# Substitutions in an antibody against a staphylococcal CHAP domain

The starting design is an antibody Fv that sits against a CHAP domain-containing protein from Staphylococcus, mostly by way of its light chain.

Target: MKYNTYAKGQCTYYVFDRVKEDHHLISNQWGDAKYWANKAKKQGYTVNENPTKGSILHYPKGKHGHVAYVEQVNNDGSLIVSDMNFRKPYEITTRFVDVYQVDQFNYIHPKSNTDMT

Starting design: VH: EVQLQESGPSLVKPSQTLSLTCSVTGDSIKKMTLSWIRKFPGNKLEYMGYIKRKGNTYYHPSLKSRISITRDTSKNQYYLQLNSVTTEDTATYYCARDSAYYWGQGTSVTVSS VL: DIVLTQSPATLSVTPGDSVSLSCRASQSITNYVHWYQQKSHESPRLLIKYTKFLDSGIPSRFSGSGSGTDFTLSINSVETEDFGMYFCQQSYNNAYTFGGGTKLEIK

This is the structural model for those sequences.
Amino acid sequence: MKYNTYAKGQCTYYVFDRVKEDHHLISNQWGDAKYWANKAKKQGYTVNENPTKGSILHYPKGKHGHVAYVEQVNNDGSLIVSDMNFRKPYEITTRFVDVYQVDQFNYIHPKSNTDMT
Amino acid sequence: EVQLQESGPSLVKPSQTLSLTCSVTGDSIKKMTLSWIRKFPGNKLEYMGYIKRKGNTYYHPSLKSRISITRDTSKNQYYLQLNSVTTEDTATYYCARDSAYYWGQGTSVTVSS
Amino acid sequence: DIVLTQSPATLSVTPGDSVSLSCRASQSITNYVHWYQQKSHESPRLLIKYTKFLDSGIPSRFSGSGSGTDFTLSINSVETEDFGMYFCQQSYNNAYTFGGGTKLEIK
């Protein structure tokens, strides 16, 4: 069982907790959001362009990058995601991701707690 | 700016086939889910069916035996074919893209002897 | 078919009033509800997708809420350009259906 070491108020903190609430696991040591996809690949996580419910939308650009939790994959391939610090620290938002934007991101697929045992 | 424009006959006789064209400008229809929707007299809307970006089609069950939606990506057009029409098919027909996010102007079709 | 029942059929208001339009589904459709506006002699326009997400360019006086079977479109302080027909539509299954509409008219 791992505790959350990401900075409070940040997207990384929120996504770590949200993944844990969904009974899945990611590392507490991936650092800034921009590094998450590469760190996840090196630790044997699946990272691809195919979103699923419970995967992590990864945007590597900017000073820190950004991550969001995929709450719903819609019938047309668009997404509903949740994140923190998209607009300001500590603010949780639920956002729509248009189908034309979905393939601009990679998606990190957390591991099941069952897979860890 | 993406624009959709319906074209086809305004009058069709009962038992004939209604054929409509939607011409799309401003972007490729390969990227789009493409729909046909109609509005009956009395302001009732019916989602007739759609064709997805991969070419899969879905039709409303009440129309499934007589509807066909096809496309020609080289012309950037897609089509409605509705067989065996009756006066109950009198409506304004709209083409629409991306699960009805954007609609064409609409074309009025009357089915009458 | 999933039936969407809109109420009221007609709603007469004065500009500046705030209103709520109801859409009820015959079974749970989770959040797969979309709202359209159609003014006289115009094509329908998407307002809200997936219950609560405003489409680009839609004024913030429009909002959506609900889940499951009961959904609401709200207009805070109706403006004169808001009069017309309002439709809900579901995309929960592949047989998409519309509600019967609510006419918003000037009192």

Numbering runs sequentially along each chain, not by an antibody scheme. All structures and binding outcomes here are computed, not measured.

Light-chain K49, Y50 and F53 cover a patch on the target's strands: all touch F96, Y50 also reaches N74 and I80, and F53 reaches I80, T94 and R95. Light-chain N31 hydrogen-bonds to target Q72, while light-chain Y32 and the backbone of S91 meet the target's loop residue N75. Heavy-chain D98 packs against and hydrogen-bonds to target Y100, in a helix.

Each variant is built on the best design so far, called the parent.

## Heavy-chain K31R and M32Y, light-chain Y32H

Heavy-chain K31 and M32, in CDR-H1, only graze target Y100, while light-chain Y32 rests on target N75. For binding to the target, the trio is predicted to be beneficial, and it becomes the parent.

R31 forms a salt bridge with target D103, heavy-chain Y32 packs against target V99 and Y100, and H32 brushes target Q72 and N74. Heavy-chain Y50 and K52 gain hydrogen bonds to target N75, and light-chain K49 pairs with target D98. Heavy-chain D98 and light-chain S91 lose their original contacts. No single substitution can take the credit.

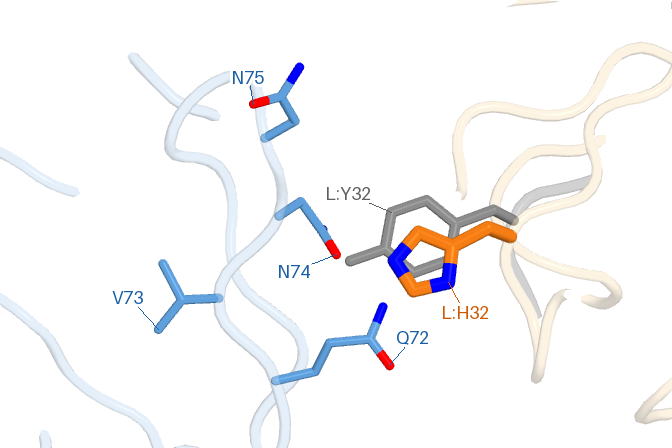
Light-chain Y32H beside target Q72, V73, N74 and N75, with the old side chain gray, the new one orange and the target blue. The close-ups each come from a single predicted structure, whose polar contacts are dashed; the text goes by what most predictions agree on, which may be fewer bonds.

## Light-chain Y96E

Y96, in CDR-L3, hydrogen-bonds to target N75. The modelled interaction loses a great deal of strength against the parent.

Glutamate makes no steady contact, and heavy-chain R31, Y50 and K52 each lose a polar link. It probably lacks tyrosine's reach, and it brings negative charge toward a loop already carrying target D76.

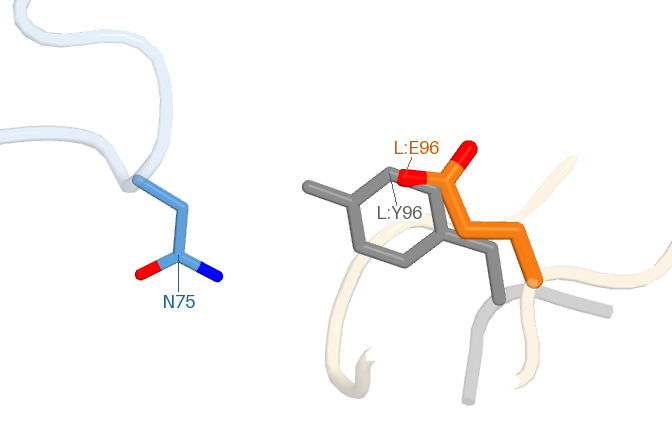
Light-chain Y96E with target N75.

## Light-chain N31H

N31, in CDR-L1, hydrogen-bonds to target Q72. The predicted effect of histidine on binding is strongly detrimental.

The variant has no reliable docked position. A bulkier, rigid ring may be unable to reproduce the small amide's hydrogen bond.

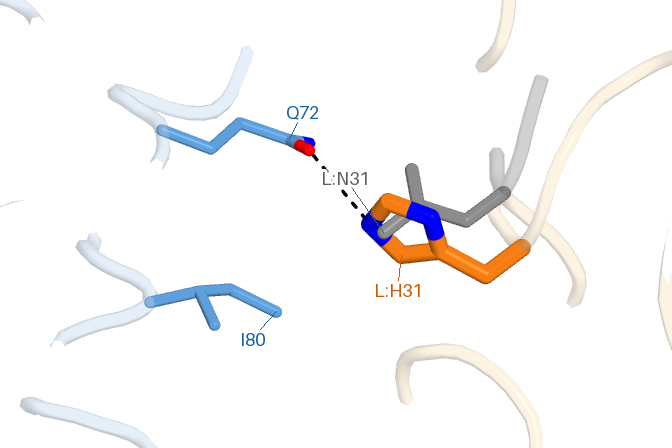
Light-chain N31H with target Q72 and I80.

## Heavy-chain S99G, light-chain Y50P and N94R

Heavy-chain S99 grazes target D76, light-chain Y50 lies across target N74, I80 and F96, and light-chain N94 brushes target N75. For binding, this set is expected to be highly detrimental.

No dependable pose emerges. Proline removes a broad aromatic surface and constrains the CDR-L2 backbone, a plausible cause, although the other substitutions may contribute.

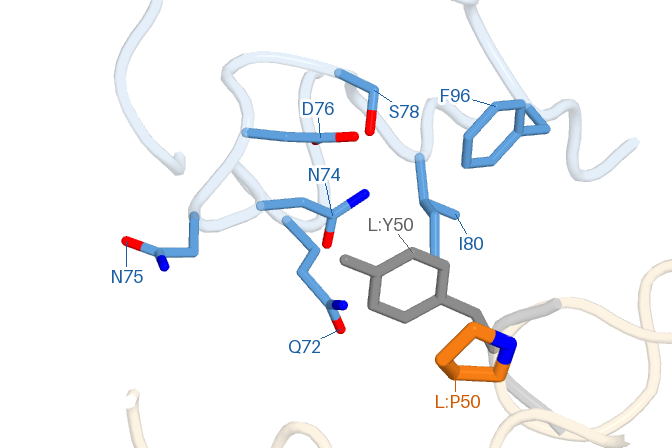
Light-chain Y50P, overlaid on the parent's pose, with target N74, I80 and F96.

## Heavy-chain Y32L, light-chain Y50F and N94I

Heavy-chain Y32 sits against target V99 and Y100, light-chain Y50 covers the strand patch, and light-chain N94 lightly touches target N75. The computed interaction is far weaker than the parent's.

The antibody cannot be placed with confidence. Phenylalanine keeps the ring at position 50, so the cause could be the missing hydroxyl or either of the other changes.

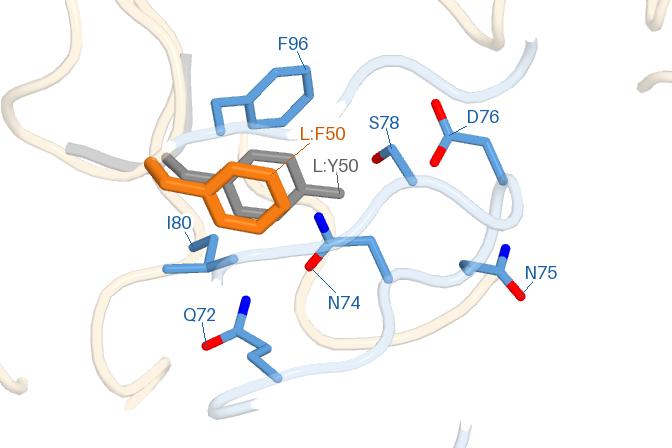
Light-chain Y50F, overlaid on the parent's pose, with target N74, I80 and F96.

## Heavy-chain S99A, light-chain Y50F and Y96S

Heavy-chain S99 lies near target D76, light-chain Y50 meets the strand patch, and light-chain Y96 bonds to target N75. The predicted effect on binding is very unfavorable.

Again the pose is uncertain. Serine is probably too short to replace Y96's hydrogen bond, so Y50F cannot be singled out here either.

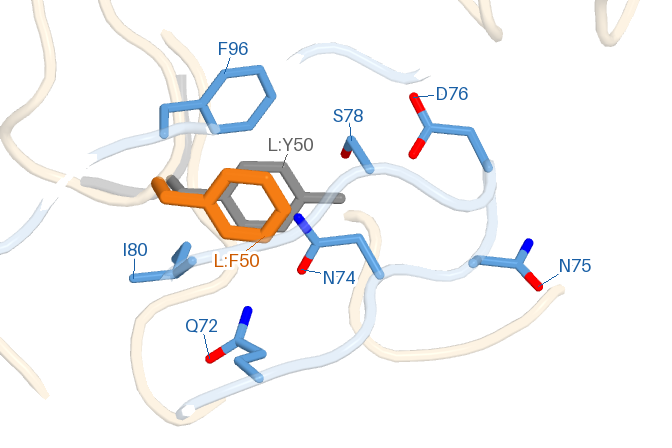
Light-chain Y50F, superposed on the parent's pose, among target N74, I80 and F96.

## Heavy-chain R31Y

R31 forms a salt bridge with target D103. For predicted binding, tyrosine is sharply detrimental.

Y31 finds no lasting contact, and the pose shifts. This suggests that a long, positive side chain helps anchor CDR-H1 to the helix.

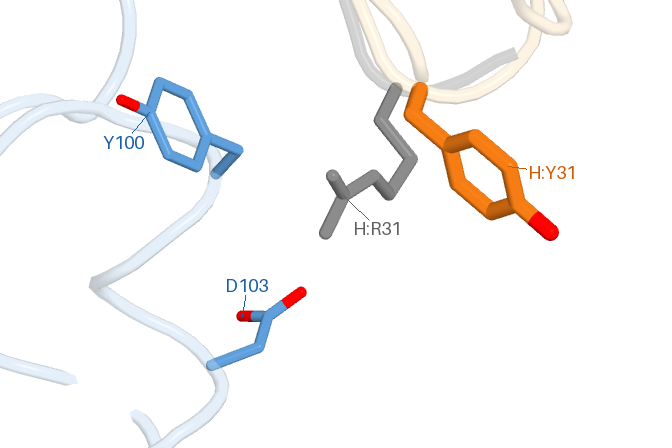
Heavy-chain R31Y with target Y100 and D103.

## Heavy-chain Y32L and R53Y, light-chain H32Y

Heavy-chain Y32 packs against target V99 and Y100, heavy-chain R53 pairs with target D103, and light-chain H32 skims target Q72 and N74. The modelled interaction loses strength against the parent.

Neither new heavy-chain residue holds a contact, and the restored light-chain tyrosine only skims target Q72, V73 and N74. The original hydrogen bonds from heavy-chain D98 and light-chain S91 return, while heavy-chain Y50 and K52 release target N75. The exchange apparently fails to make up for a loosened hold on the helix.

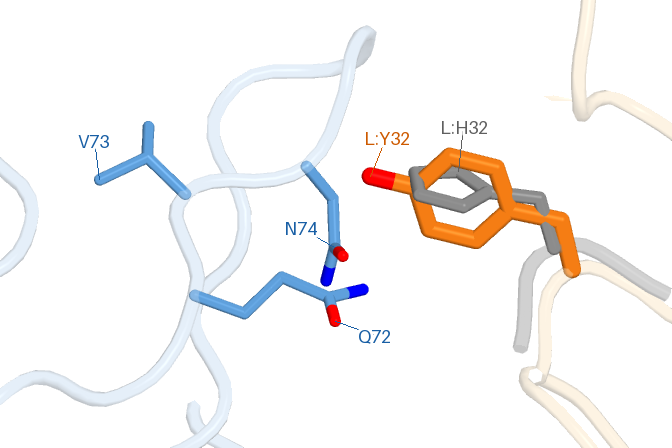
Light-chain H32Y with target Q72, V73 and N74.

## Light-chain K49N, Y50H and Y96D

Framework residue K49 touches target F96 and pairs with target D98, Y50 covers the strand patch, and Y96 bonds to target N75. The computed effect on binding is severely detrimental.

No trustworthy pose is found. Losing a positive charge, shrinking a ring and adding an acid could each hurt on this partly hydrophobic, partly acidic surface.

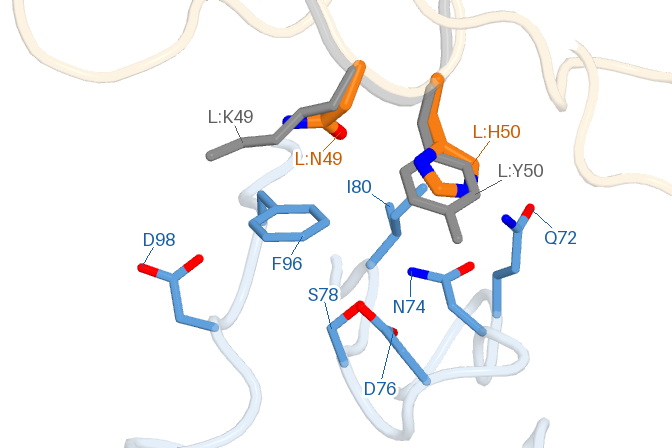
Light-chain Y50H and K49N, overlaid on the parent's pose, with target N74, I80, F96 and D98.

## Heavy-chain T33Q

T33, in CDR-H1, only just reaches target D76. For binding, glutamine is predicted to be beneficial, and this variant becomes the parent.

Q33 packs against target D76, and heavy-chain S99 gains a hydrogen bond to the same residue, though heavy-chain K52 loses its bond to the target N75 backbone. The longer, neutral side chain likely closes a gap without repelling the aspartate.

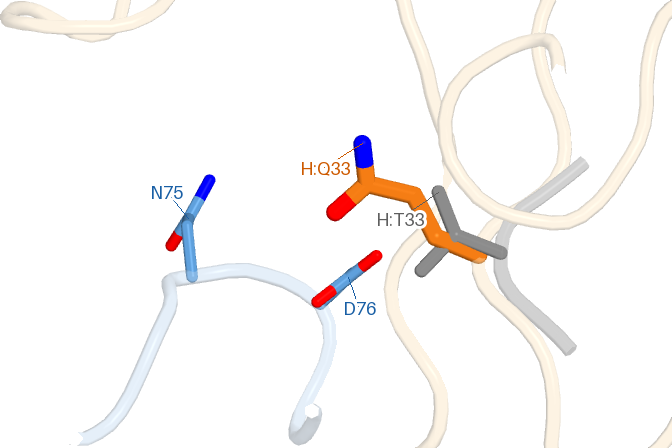
Heavy-chain T33Q with target N75 and D76.

## Heavy-chain Y50H, light-chain N31P and Y50L

Heavy-chain Y50 hydrogen-bonds to target N75, light-chain N31 does so to target Q72, and light-chain Y50 lies on the strand patch. The predicted interaction falls far below the parent's strength.

The complex has no convincing arrangement. Proline cannot offer asparagine's hydrogen bond and both tyrosines give way to smaller residues, so several contacts may fail together.

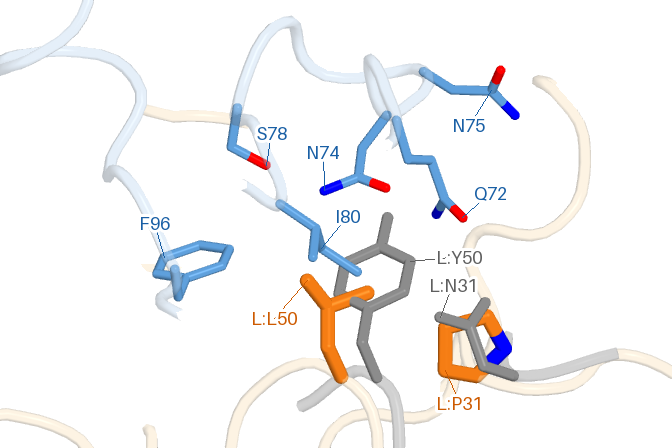
Light-chain Y50L and N31P with target Q72, N74, I80 and F96.

## Heavy-chain Y50N

Y50, in CDR-H2, hydrogen-bonds to target N75. The expected effect of asparagine on binding is detrimental.

N50 has no stable contact. Heavy-chain K52 also loses target N75, and heavy-chain Y101 comes off target F96. Polarity alone seems insufficient without tyrosine's length.

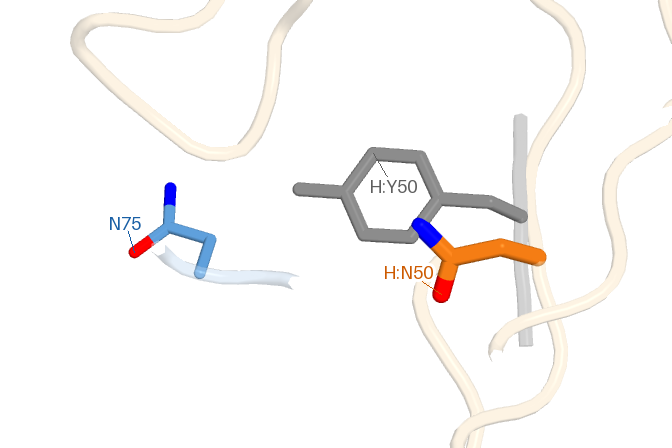
Heavy-chain Y50N with target N75.

## Heavy-chain Y32I, D98W and Y101R

In this parent, Y32 packs against target V99 and Y101 against target F96, while heavy-chain D98 sits close to the like charges of target D76 and D98. For modelled binding, the combination is strongly detrimental.

W98 packs against and hydrogen-bonds to target D76, with a backbone bond to target Y100, and heavy-chain R97 also meets Y100. But I32 only grazes Y100, R101 makes no steady contact, and heavy-chain Y50 and K52 and light-chain Y96 all release target N75. Tryptophan may win its contacts by displacing more valuable ones.

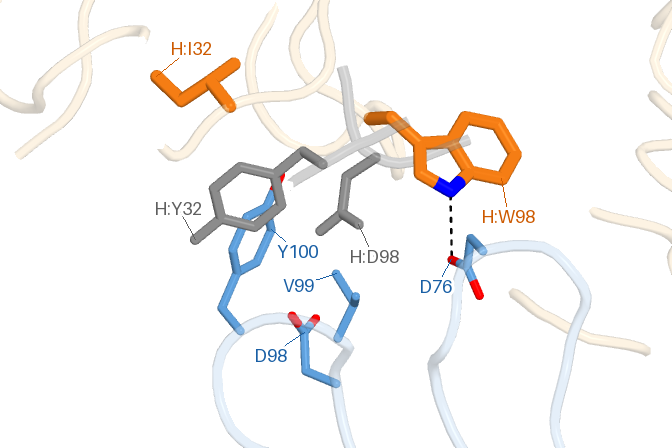
Heavy-chain D98W and Y32I with target D76, D98, V99 and Y100.

## Heavy-chain D98G and A100G, light-chain V33L

Heavy-chain D98 faces the two target aspartates, while heavy-chain A100 and light-chain V33 have no regular contact. The computed interaction keeps roughly the strength of the parent, which stays in place.

G98 and L33 hold no contacts, but the G100 backbone hydrogen-bonds to target D98. Heavy-chain S99 moves its bond from target D76 to D98 and packs against target V99, while heavy-chain Y101 leaves target F96. Gains and losses appear to cancel, even with the repulsion gone.

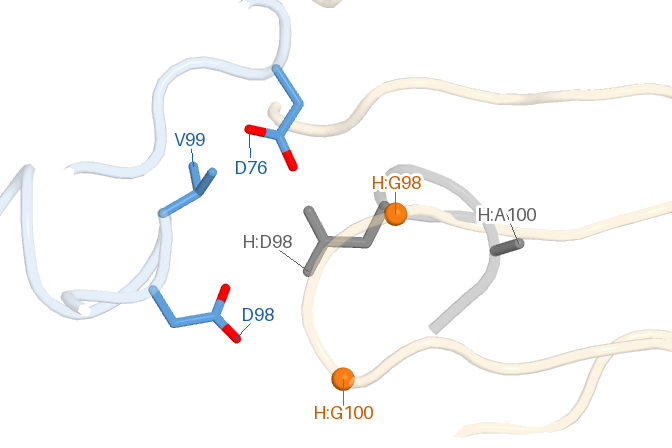
Heavy-chain D98G and A100G with target D76, D98 and V99.

## Heavy-chain Y32D

Y32 rests against target V99. The predicted effect of aspartate on binding is unfavorable.

D32 and heavy-chain R97 hydrogen-bond to target Y100, and heavy-chain D98 moves away from target D76, but the packing on target V99 and heavy-chain Y101's contact with target F96 disappear. Polar bonds seem a poor substitute for the ring's broad surface.

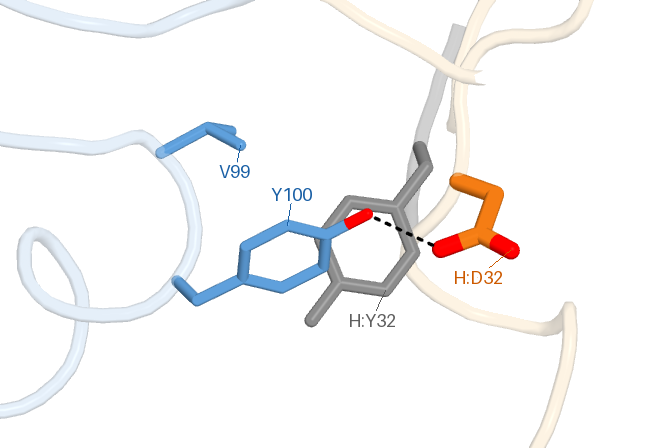
Heavy-chain Y32D with target V99 and Y100.

## Heavy-chain Y50V and Y101L, light-chain F53L

Heavy-chain Y50 bonds to target N75, heavy-chain Y101 touches target F96, and light-chain F53 spans target I80, T94, R95 and F96. For binding, these substitutions are predicted to be highly detrimental.

No reliable pose results. The smaller aliphatic side chains probably cover less surface, and valine has no hydroxyl to offer N75.

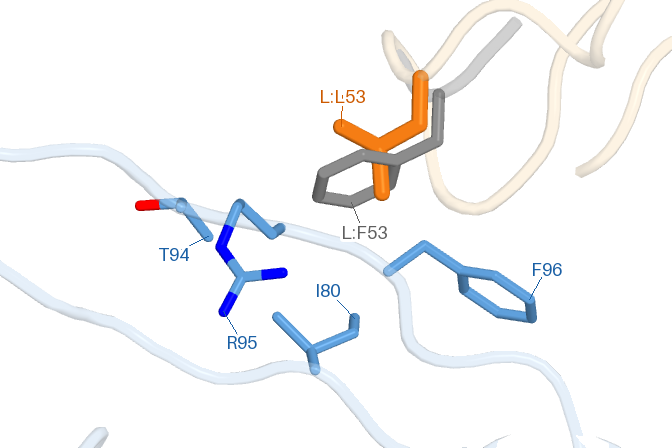
Light-chain F53L, overlaid on the parent's pose, with target I80, T94, R95 and F96.

## Heavy-chain S28P

S28, in CDR-H1, has no steady contact with the target. The modelled interaction stays about as strong as the parent's, and the parent is kept.

Proline makes no contact either, so this position seems to tolerate a stiffer backbone without benefiting.

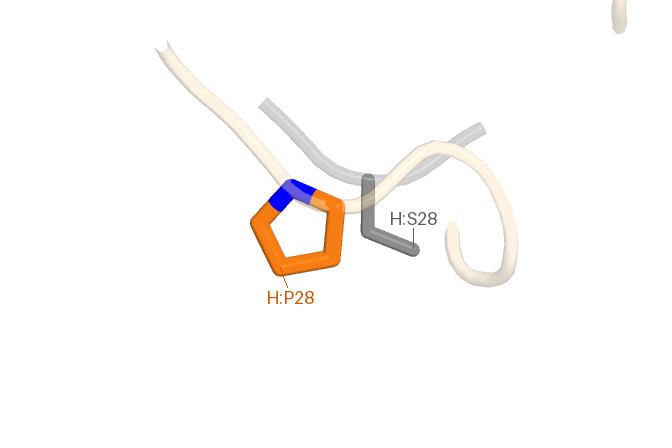
Heavy-chain S28P, with no target residue close enough to draw.

## Heavy-chain D98Y

Heavy-chain D98 lies near target D76 and D98. The computed effect of tyrosine on binding is strongly detrimental.

Y98 gains no lasting contact, while heavy-chain Q33 loses target D76 and heavy-chain Y101 loses target F96. With the tryptophan variant faring badly and the glycine variant holding level, bulk looks like a greater problem here than charge.

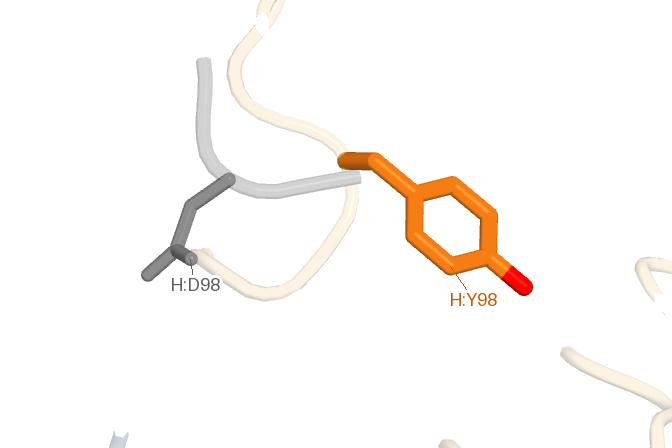
Heavy-chain D98Y, with the parent laid onto the new pose and no target residue close enough to draw.

## What this target wants from a binder

The best design carries heavy-chain K31R, M32Y and T33Q and light-chain Y32H. It is predicted to bind far better than the start, with moderate confidence in the modelled interface.

Final design: VH: EVQLQESGPSLVKPSQTLSLTCSVTGDSIKRYQLSWIRKFPGNKLEYMGYIKRKGNTYYHPSLKSRISITRDTSKNQYYLQLNSVTTEDTATYYCARDSAYYWGQGTSVTVSS VL: DIVLTQSPATLSVTPGDSVSLSCRASQSITNHVHWYQQKSHESPRLLIKYTKFLDSGIPSRFSGSGSGTDFTLSINSVETEDFGMYFCQQSYNNAYTFGGGTKLEIK

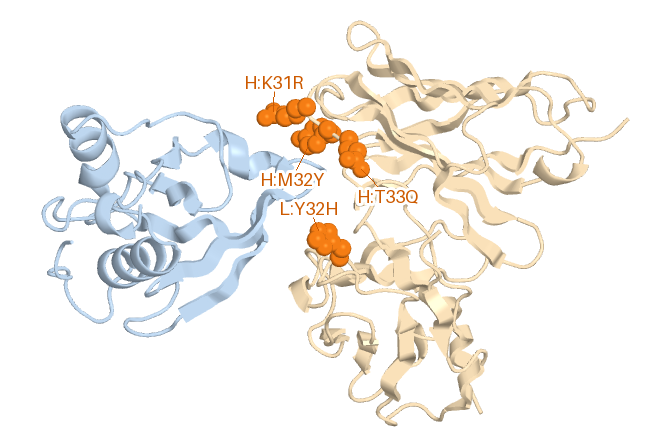
The final complex, with the target pale blue, the binder pale orange and side chains that differ from the start as orange spheres.

At the target's helix, the predictions favor positive charge facing D103, from heavy-chain R31 and R53, and an aromatic ring against V99, from heavy-chain Y32. At the target's loop, they favor long hydrogen-bonding side chains around N75: heavy-chain Y50 and K52 and light-chain Y96. Neutral polar residues, heavy-chain Q33 and S99, suit target D76, and the small amide of light-chain N31 suits target Q72.

On the patch around target I80 and F96, the predictions favor keeping light-chain K49, Y50 and F53 and heavy-chain Y101, although these were only ever changed in combination.

They argue against acids at light-chain 96 or heavy-chain 32, bulky rings at heavy-chain 98 or light-chain 31, and shortening the tyrosines that reach N75. Above all, they disfavor new contacts that come at the cost of the hydrogen bonds around that asparagine.